# Side-chain replacements in a minibinder against a Lacticaseibacillus hydrocarbon binding protein

The binder covered a largely helical surface of its target, a hydrocarbon binding protein from Lacticaseibacillus. Aromatic and aliphatic side chains lay there beside serines and arginines, while nearby strands and loops added acidic and polar groups.

Target sequence: MANSYKDLLNLSATGPLFGQLMLRDLLLPDLLGQETESITYWAGRSLARRLPVVEDDLTELFARVGFGILTPATSKRHQRMYTLSGTTVETRIANFEAPDFRIEAGFLAQSLQQELGCVVEAHETVDRHKKTITLTAVIDEKTPQPKTESHISLAEL

Starting binder, a helical design of 85 residues: MTPVLRMLARFLRYVMFVSSLPDFTESEHYEFIQDTAADFYDLAKNRGDEEGIKIAKELSEVLEEGDAEKILAKARELLERALSS

Predicted structure:
């Protein structure tokens, strides 16, 4: 797995993808240090509060911000599951030993929590063989939380 | 450590990070963290997690004081309590 600046320069990716990998998978962990996973999860939750979209718009938003292709998966009681896939996700998994997908997990959790009005927590699971991520949102329907009524319309952007 | 305390510990590390940033109490980080601390109180109460309730309540109380140095110091104390529970 590549964890060095030199290995990133060997990627065939250029432009926006190369820049995202450098910022997301090398620079950000260097700046944040040991607490990266906690900070990026909650940073993702904070970001979703500023970008309030309904669940039906999450796939489009994830694609537009470059997180990847978000697809609903088979869900369980009190859980909503999603597959995160696509070239960005595949490239990050292929090139980094421990790529951080916690911004995505936090964003998903907060987006669902503020739409549903109850506690939502999420976690990510990496499938290195498929080069995909499973995002699992655990929903506590019995614990109320504030809802947002001011969703962003992606059609107006 | 209980699931509530695990979630709180993760959040407290985030609180320590943002509370050290310039102008923290005048930022959107401050409001987000205040709202989230209240959310944790409700979660801990729903789960019957007595230590989680105490930690979330103490966090909310220090946040109302609006003093970044006190908030950082208290978040560190609360994190140590969560980890040792």
């Amino acid at each position: 797995m590549a964890n060095s600046y030199k290995d990133l320069l060997n990627l065939s990716a250029t432009g926006p993808l190369f820049g995202q990998l450098m910022l997301r998978d090398l620079l950000l962990p260097d700046l944040l240090g040991q607490e990266t996973e906690s900070i990026t999860y909650w940073a993702g939750r904070s970001l979703a509060r500023r970008l309030p979209v309904v669940e039906d718009d999450l796939t489009e938003l994830f694609a537009r911000v470059g997180f990847g292709i978000l697809t609903p998966a088979t869900s369980k009681r009190h859980q909503r599951m999603y597959t995160l896939s696509g070239t960005t996700v595949e490239t990050r998994i292929a090139n980094f030993e421990a790529p951080d997908f916690r911004i995505e997990a936090g964003f998903l959790a907060q987006s669902l929590q503020q739409e549903l009005g109850c506690v939502v927590e999420a976690h990510e699971t990496v499938d290195r063989h498929k080069k995909t991520i499973t995002l699992t949102a655990v929903i506590d329907e019995k614990t109320p939380q504030p809802k947002t009524e001011s969703h962003i319309s992606l059609a107006e952007l | 450590m209980t699931p509530v305390l695990r979630m709180l510990a993760r959040f407290l590390r985030y609180v320590m990070f943002v509370s050290s940033l310039p102008d923290f109490t005048e930022s959107e980080h401050y409001e987000f963290i205040q709202d989230t601390a209240a959310d944790f109180y409700d979660l801990a109460k729903n789960r019957g997690d007595e230590e989680g309730i105490k930690i979330a309540k103490e966090l909310s109380e220090v946040l109302e004081e609006g003093d970044a140095e006190k908030i950082l110091a208290k978040a560190r104390e609360l994190l140590e309590r969560a980890l040792s529970s």

All structures and binding effects were computed, and none was measured. Each step was compared with the reference, the best design up to that point, which at first was the starting binder.

## 1. Arg47→His

Binder Arg47, on helix 2, formed a salt bridge with Asp140 in a target loop. The Arg47→His variant was predicted to bind more weakly than the reference. Its position on the target was uncertain, but a shorter, mostly neutral histidine would presumably lose the charge pairing.

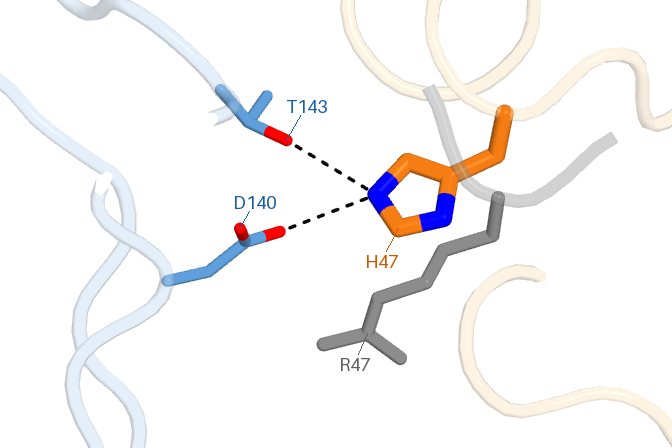
Arg47→His near target Asp140 and Thr143, with the old side chain gray, the new one orange and target residues blue. Throughout, dashed lines are the polar contacts of just the one model drawn; a bond that most other predictions lack is treated as absent in the text.

## 2. Glu31→Val

Binder Glu31, on helix 2, only grazed target Arg49. Given Glu31→Val, the binder was expected to bind about as well as before. Valine made no lasting target contact, suggesting a peripheral position, and the reference stood.

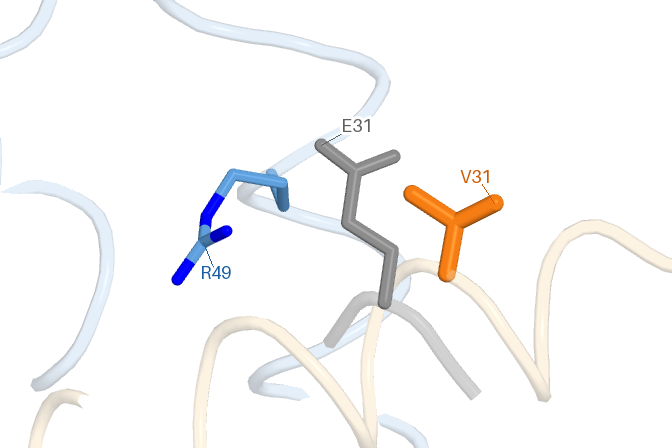
Glu31→Val beside target Arg49.

## 3. Asn46→Asp

Binder Asn46, on helix 2, lay against target Thr143 and hydrogen-bonded to it. Grafting Asn46→Asp onto the reference greatly loosened its predicted grip. No reliable bound arrangement emerged. Aspartate lacks asparagine's hydrogen-bond donor and would bring negative charge near target Asp140, either of which could explain the loss.

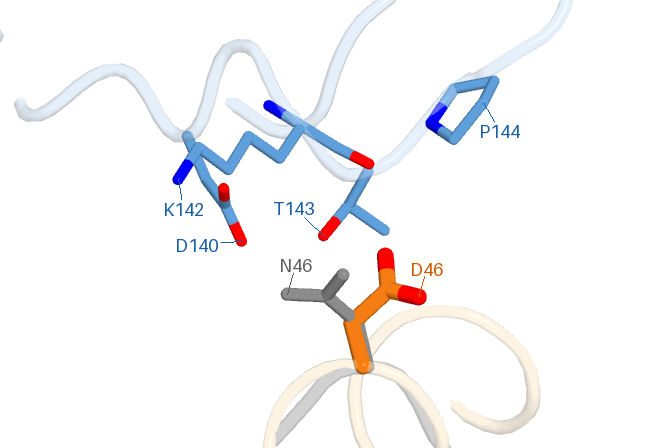
Asn46→Asp laid onto the earlier design's pose, with target Asp140, Lys142, Thr143 and Pro144.

## 4. Leu43→Val

Binder Leu43, on helix 2, made glancing contact with target Val119, Asp140 and Thr143. The Leu43→Val variant was predicted to bind on par with the reference and was not kept. Valine rested against target Thr143, so a smaller hydrophobic side chain appeared adequate.

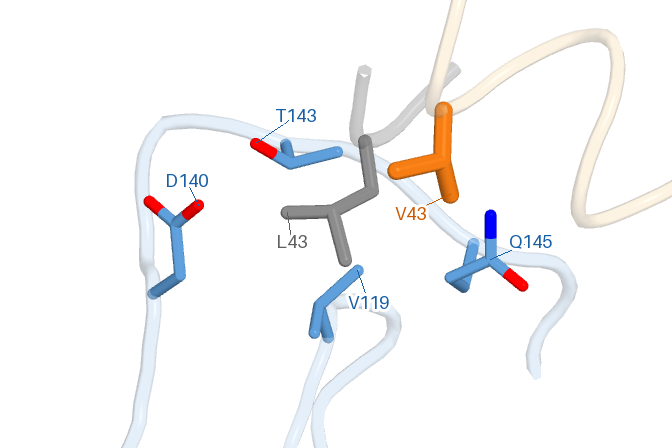
Leu43→Val among target Val119, Asp140, Thr143 and Gln145.

## 5. Arg47→Tyr

Binder Arg47, the salt-bridge partner of target Asp140, was replaced with tyrosine. With this replacement, the binder was expected to bind far worse. The variant could not be placed with confidence. A bulky, neutral ring was probably a poor substitute for a flexible cation facing a carboxylate.

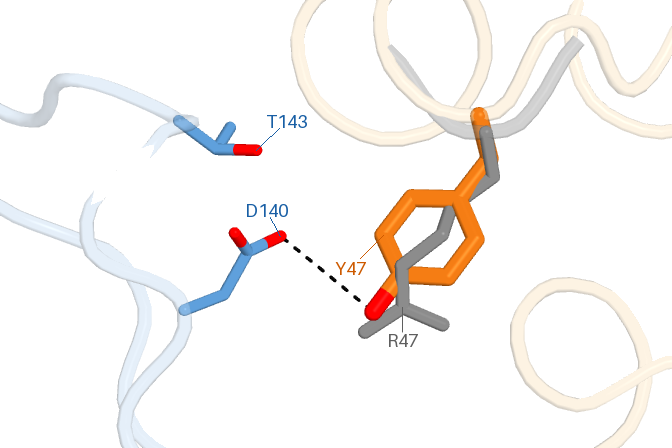
Arg47→Tyr near target Asp140 and Thr143.

## 6. Tyr14→Phe

Binder Tyr14, on helix 1, sat against target Ile39, Trp42 and Ala43. Introducing Tyr14→Phe loosened the reference's modelled grip. Only a hydroxyl had been removed, but no dependable complex resulted, and the tyrosine's contacts did not explain why that group mattered.

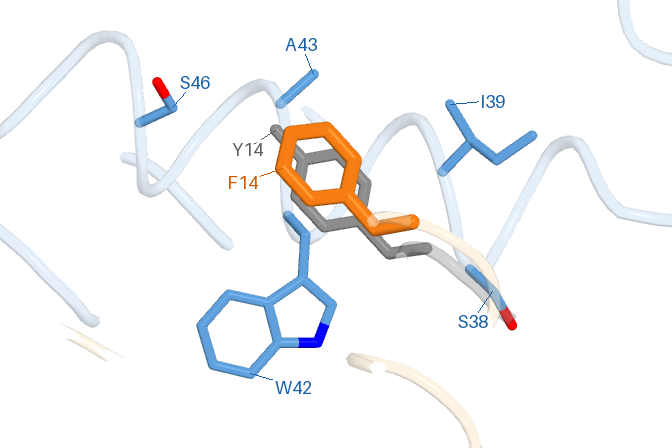
Tyr14→Phe with target Ser38, Ile39, Trp42, Ala43 and Ser46.

## 7. Arg10→Ser

Binder Arg10, on helix 1, leaned on target Ser38 and Tyr41, close to the like charge of target Arg102. The Arg10→Ser variant was predicted to bind far more strongly and became the reference. Serine hydrogen-bonded to target Ser38 and Trp42. The gain probably combined relief of charge repulsion with a small hydroxyl group that fitted close to the target helix.

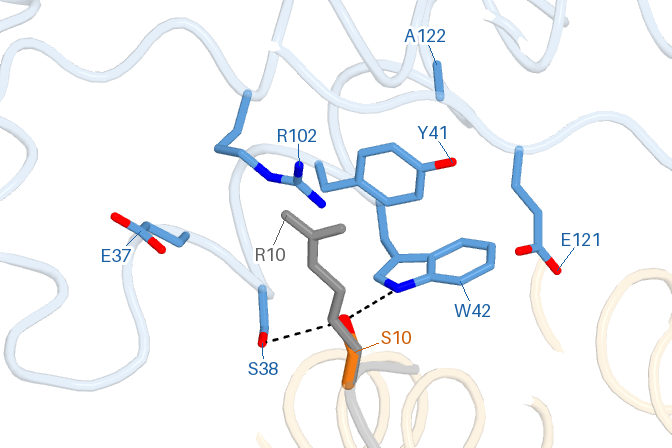
Arg10→Ser amid target residues including Ser38, Tyr41, Trp42 and Arg102.

## 8. Phe11→Val

Binder Phe11, on helix 1, packed against target Trp42. Given Phe11→Val, the binder was expected to bind much worse. Valine still reached the tryptophan, but its small branched side chain presumably covered less of the broad indole than a phenyl ring had.

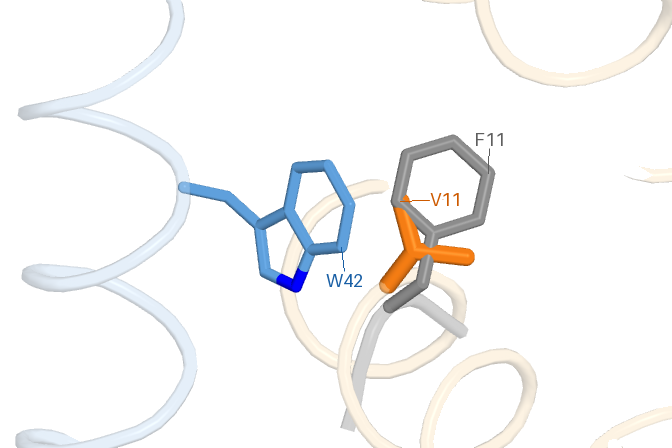
Phe11→Val beside target Trp42.

## 9. Ser10→Tyr and Asp35→Tyr

Binder Ser10 hydrogen-bonded to target Ser38 and Trp42, while binder Asp35, on helix 2, formed a salt bridge with target Arg49. Grafting tyrosines onto both positions sharply loosened the predicted grip. No trustworthy binding geometry was obtained. Crowding at position 10, loss of the salt bridge, or both could have been responsible, and this variant could not separate them.

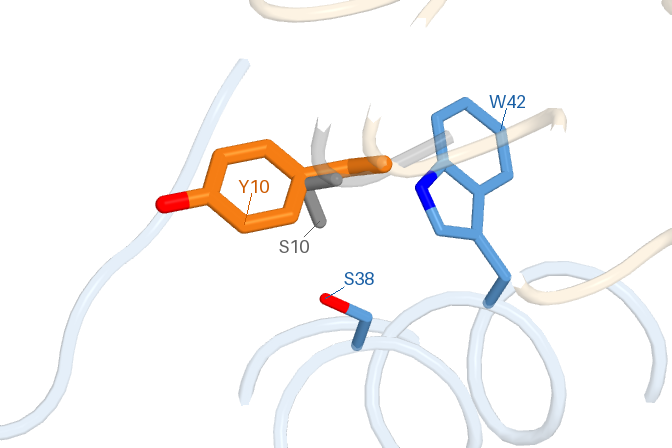
Ser10→Tyr with target Ser38 and Trp42.

## 10. Asp39→Ser

In the reference, binder Asp39, on helix 2, hydrogen-bonded to target Gln113 and rested against target Gln145. The Asp39→Ser variant was computed to bind far more strongly and became the reference, with Ser10 retained. Serine hydrogen-bonded to target Gln145, and binder Asp42 gained a hydrogen bond to the same residue. A smaller, neutral side chain may have let this target loop settle against helix 2.

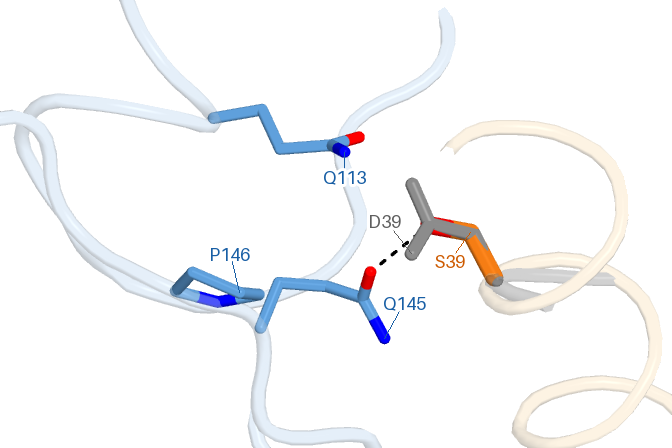
Asp39→Ser with target Gln113, Gln145 and Pro146.

## 11. Ser60→Met

Binder Ser60, on helix 3, had no persistent contact with the target. With Ser60→Met, the binder was expected to bind much as before, and the reference stayed. Methionine also made no stable contact, consistent with a position outside the interface.

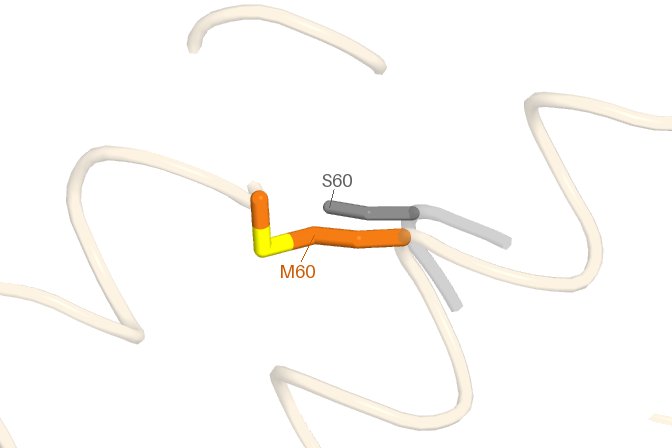
Ser60→Met, with no target residue near enough to draw.

## 12. Ser10→Asn

Binder Ser10 was hydrogen-bonded to target Ser38 and Trp42. Placing Ser10→Asn in the reference loosened its computed grip. Asparagine kept the bond to Ser38 but lost that to Trp42. Removing arginine's charge therefore seemed only part of serine's advantage, with size and hydroxyl placement probably contributing too.

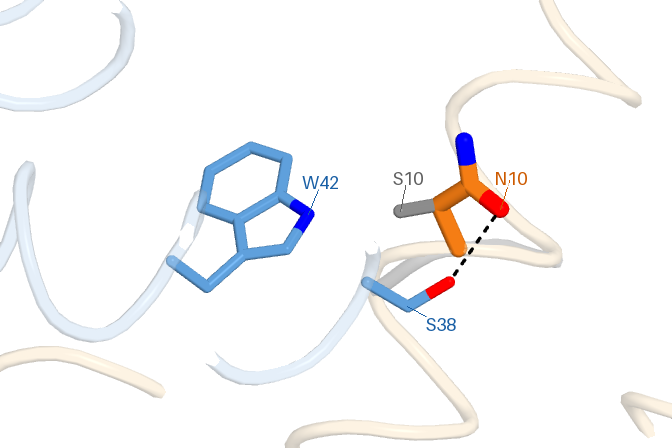
Ser10→Asn beside target Ser38 and Trp42.

## 13. Arg47→Val

Binder Arg47 still paired with target Asp140 in this reference. The Arg47→Val variant was predicted to show weaker binding. Valine held no steady contact with the target, presumably being too short and nonpolar to engage the aspartate.

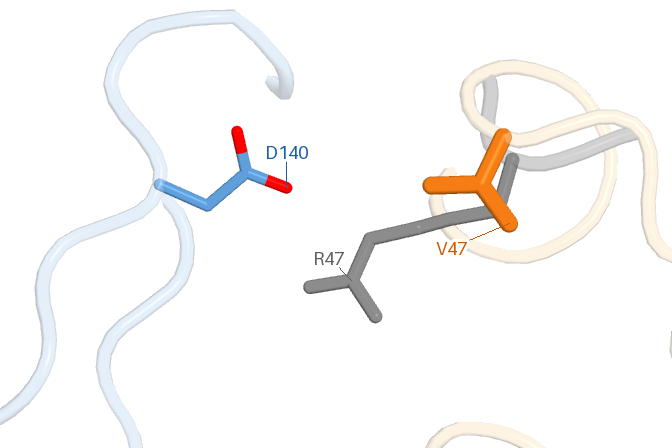
Arg47→Val with target Asp140.

## 14. Arg47→Trp

Tryptophan next replaced binder Arg47 opposite its salt-bridge partner, target Asp140. Given this replacement, the binder was expected to bind worse. Tryptophan did hydrogen-bond to Asp140, but a neutral donor apparently could not match a charged partner, in keeping with the histidine, tyrosine and valine results.

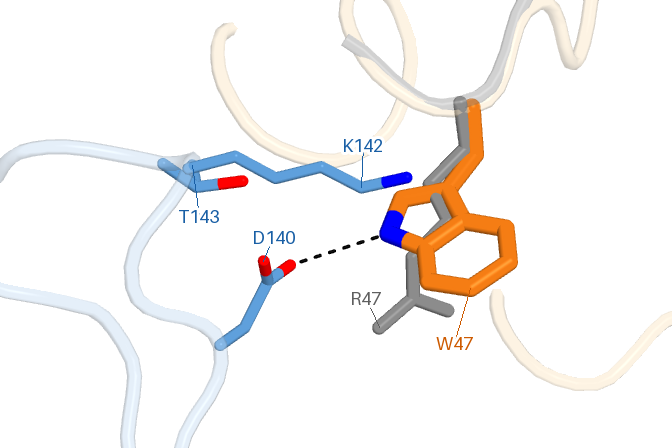
Arg47→Trp near target Asp140, Lys142 and Thr143.

## 15. His29→Asp and Phe40→Ile

On helix 2, binder His29 brushed target Ser46 and Arg50, and binder Phe40 lay against target Trp42. Grafting His29→Asp and Phe40→Ile onto the reference improved its predicted grip, and both were carried forward.

Aspartate hydrogen-bonded to target Ser46 and formed a salt bridge with target Arg50, whereas isoleucine scarcely reached Trp42. Packing was lost between binder Met7 and target Tyr41, and between binder Glu28 and target Arg50. The new polar contacts may have outweighed these losses, but neither replacement was tried alone, so the gain could be assigned only to the pair.

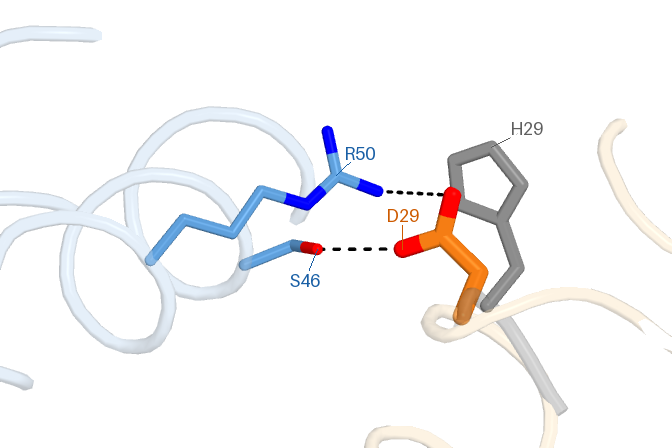
His29→Asp with target Ser46 and Arg50.

## 16. Phe32→Gln

Binder Phe32, on helix 2, lay across target Arg45, Ser46 and Arg49. The Phe32→Gln variant was predicted to bind more weakly than the reference. Glutamine hydrogen-bonded to target Ser46 and packed against it and Arg49, but no longer against Arg45. Binder Thr36 also gained a hydrogen bond to target Arg49. The added bonds apparently did not compensate for losing a flat ring against the long arginine side chains.

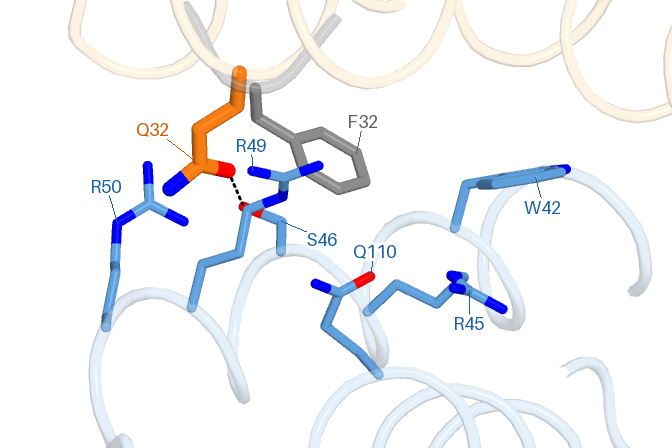
Phe32→Gln amid target residues including Arg45, Ser46 and Arg49.

## The final design and what the target favored

The best design was the reference from step 15, carrying Arg10→Ser, His29→Asp, Asp39→Ser and Phe40→Ile. It was predicted to bind far better than the start, with a confidently modelled interface.

Final sequence: MTPVLRMLASFLRYVMFVSSLPDFTESEDYEFIQDTAASIYDLAKNRGDEEGIKIAKELSEVLEEGDAEKILAKARELLERALSS

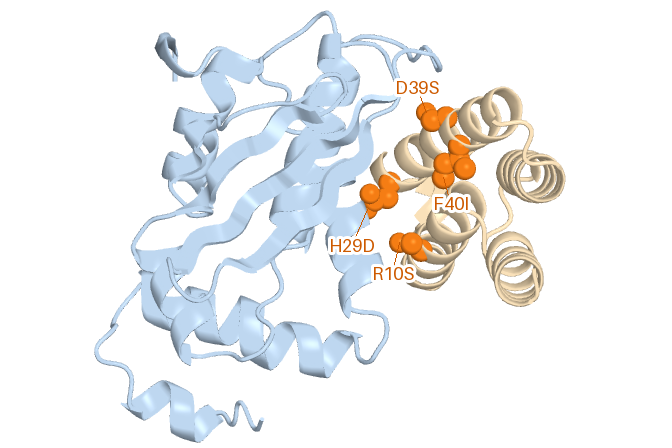
The whole final complex, with the target pale blue, the binder pale orange and side chains differing from the start as orange spheres.

The predictions favored aromatic packing on the target's helical surface: binder Phe11 and Tyr14 around target Trp42, and binder Phe32 across target Arg45, Ser46 and Arg49. Binder Met7, Phe17 and Thr36 added packing but were never varied. Small hydroxyl side chains were preferred at binder positions 10, facing target Ser38 and Trp42, and 39, facing target Gln145. The neutral amide of binder Asn46 suited target Thr143 and the backbone of target Lys142.

Complementary charges completed the modelled interface. Binder Arg47, opposite target Asp140, outranked every substitute tried. Binder Glu28 and Asp29 paired with target Arg50, binder Asp35 with target Arg49, and binder Arg13 with target Glu35, although none of these was tested in isolation. Binder positions 31, 43 and 60 tolerated the replacements tried.

The predictions argued against trimming the binder's aromatics at positions 11, 14 and 32, placing a larger or positive side chain at 10, using aspartate at 39 or 46, or giving up the positive charge at 47.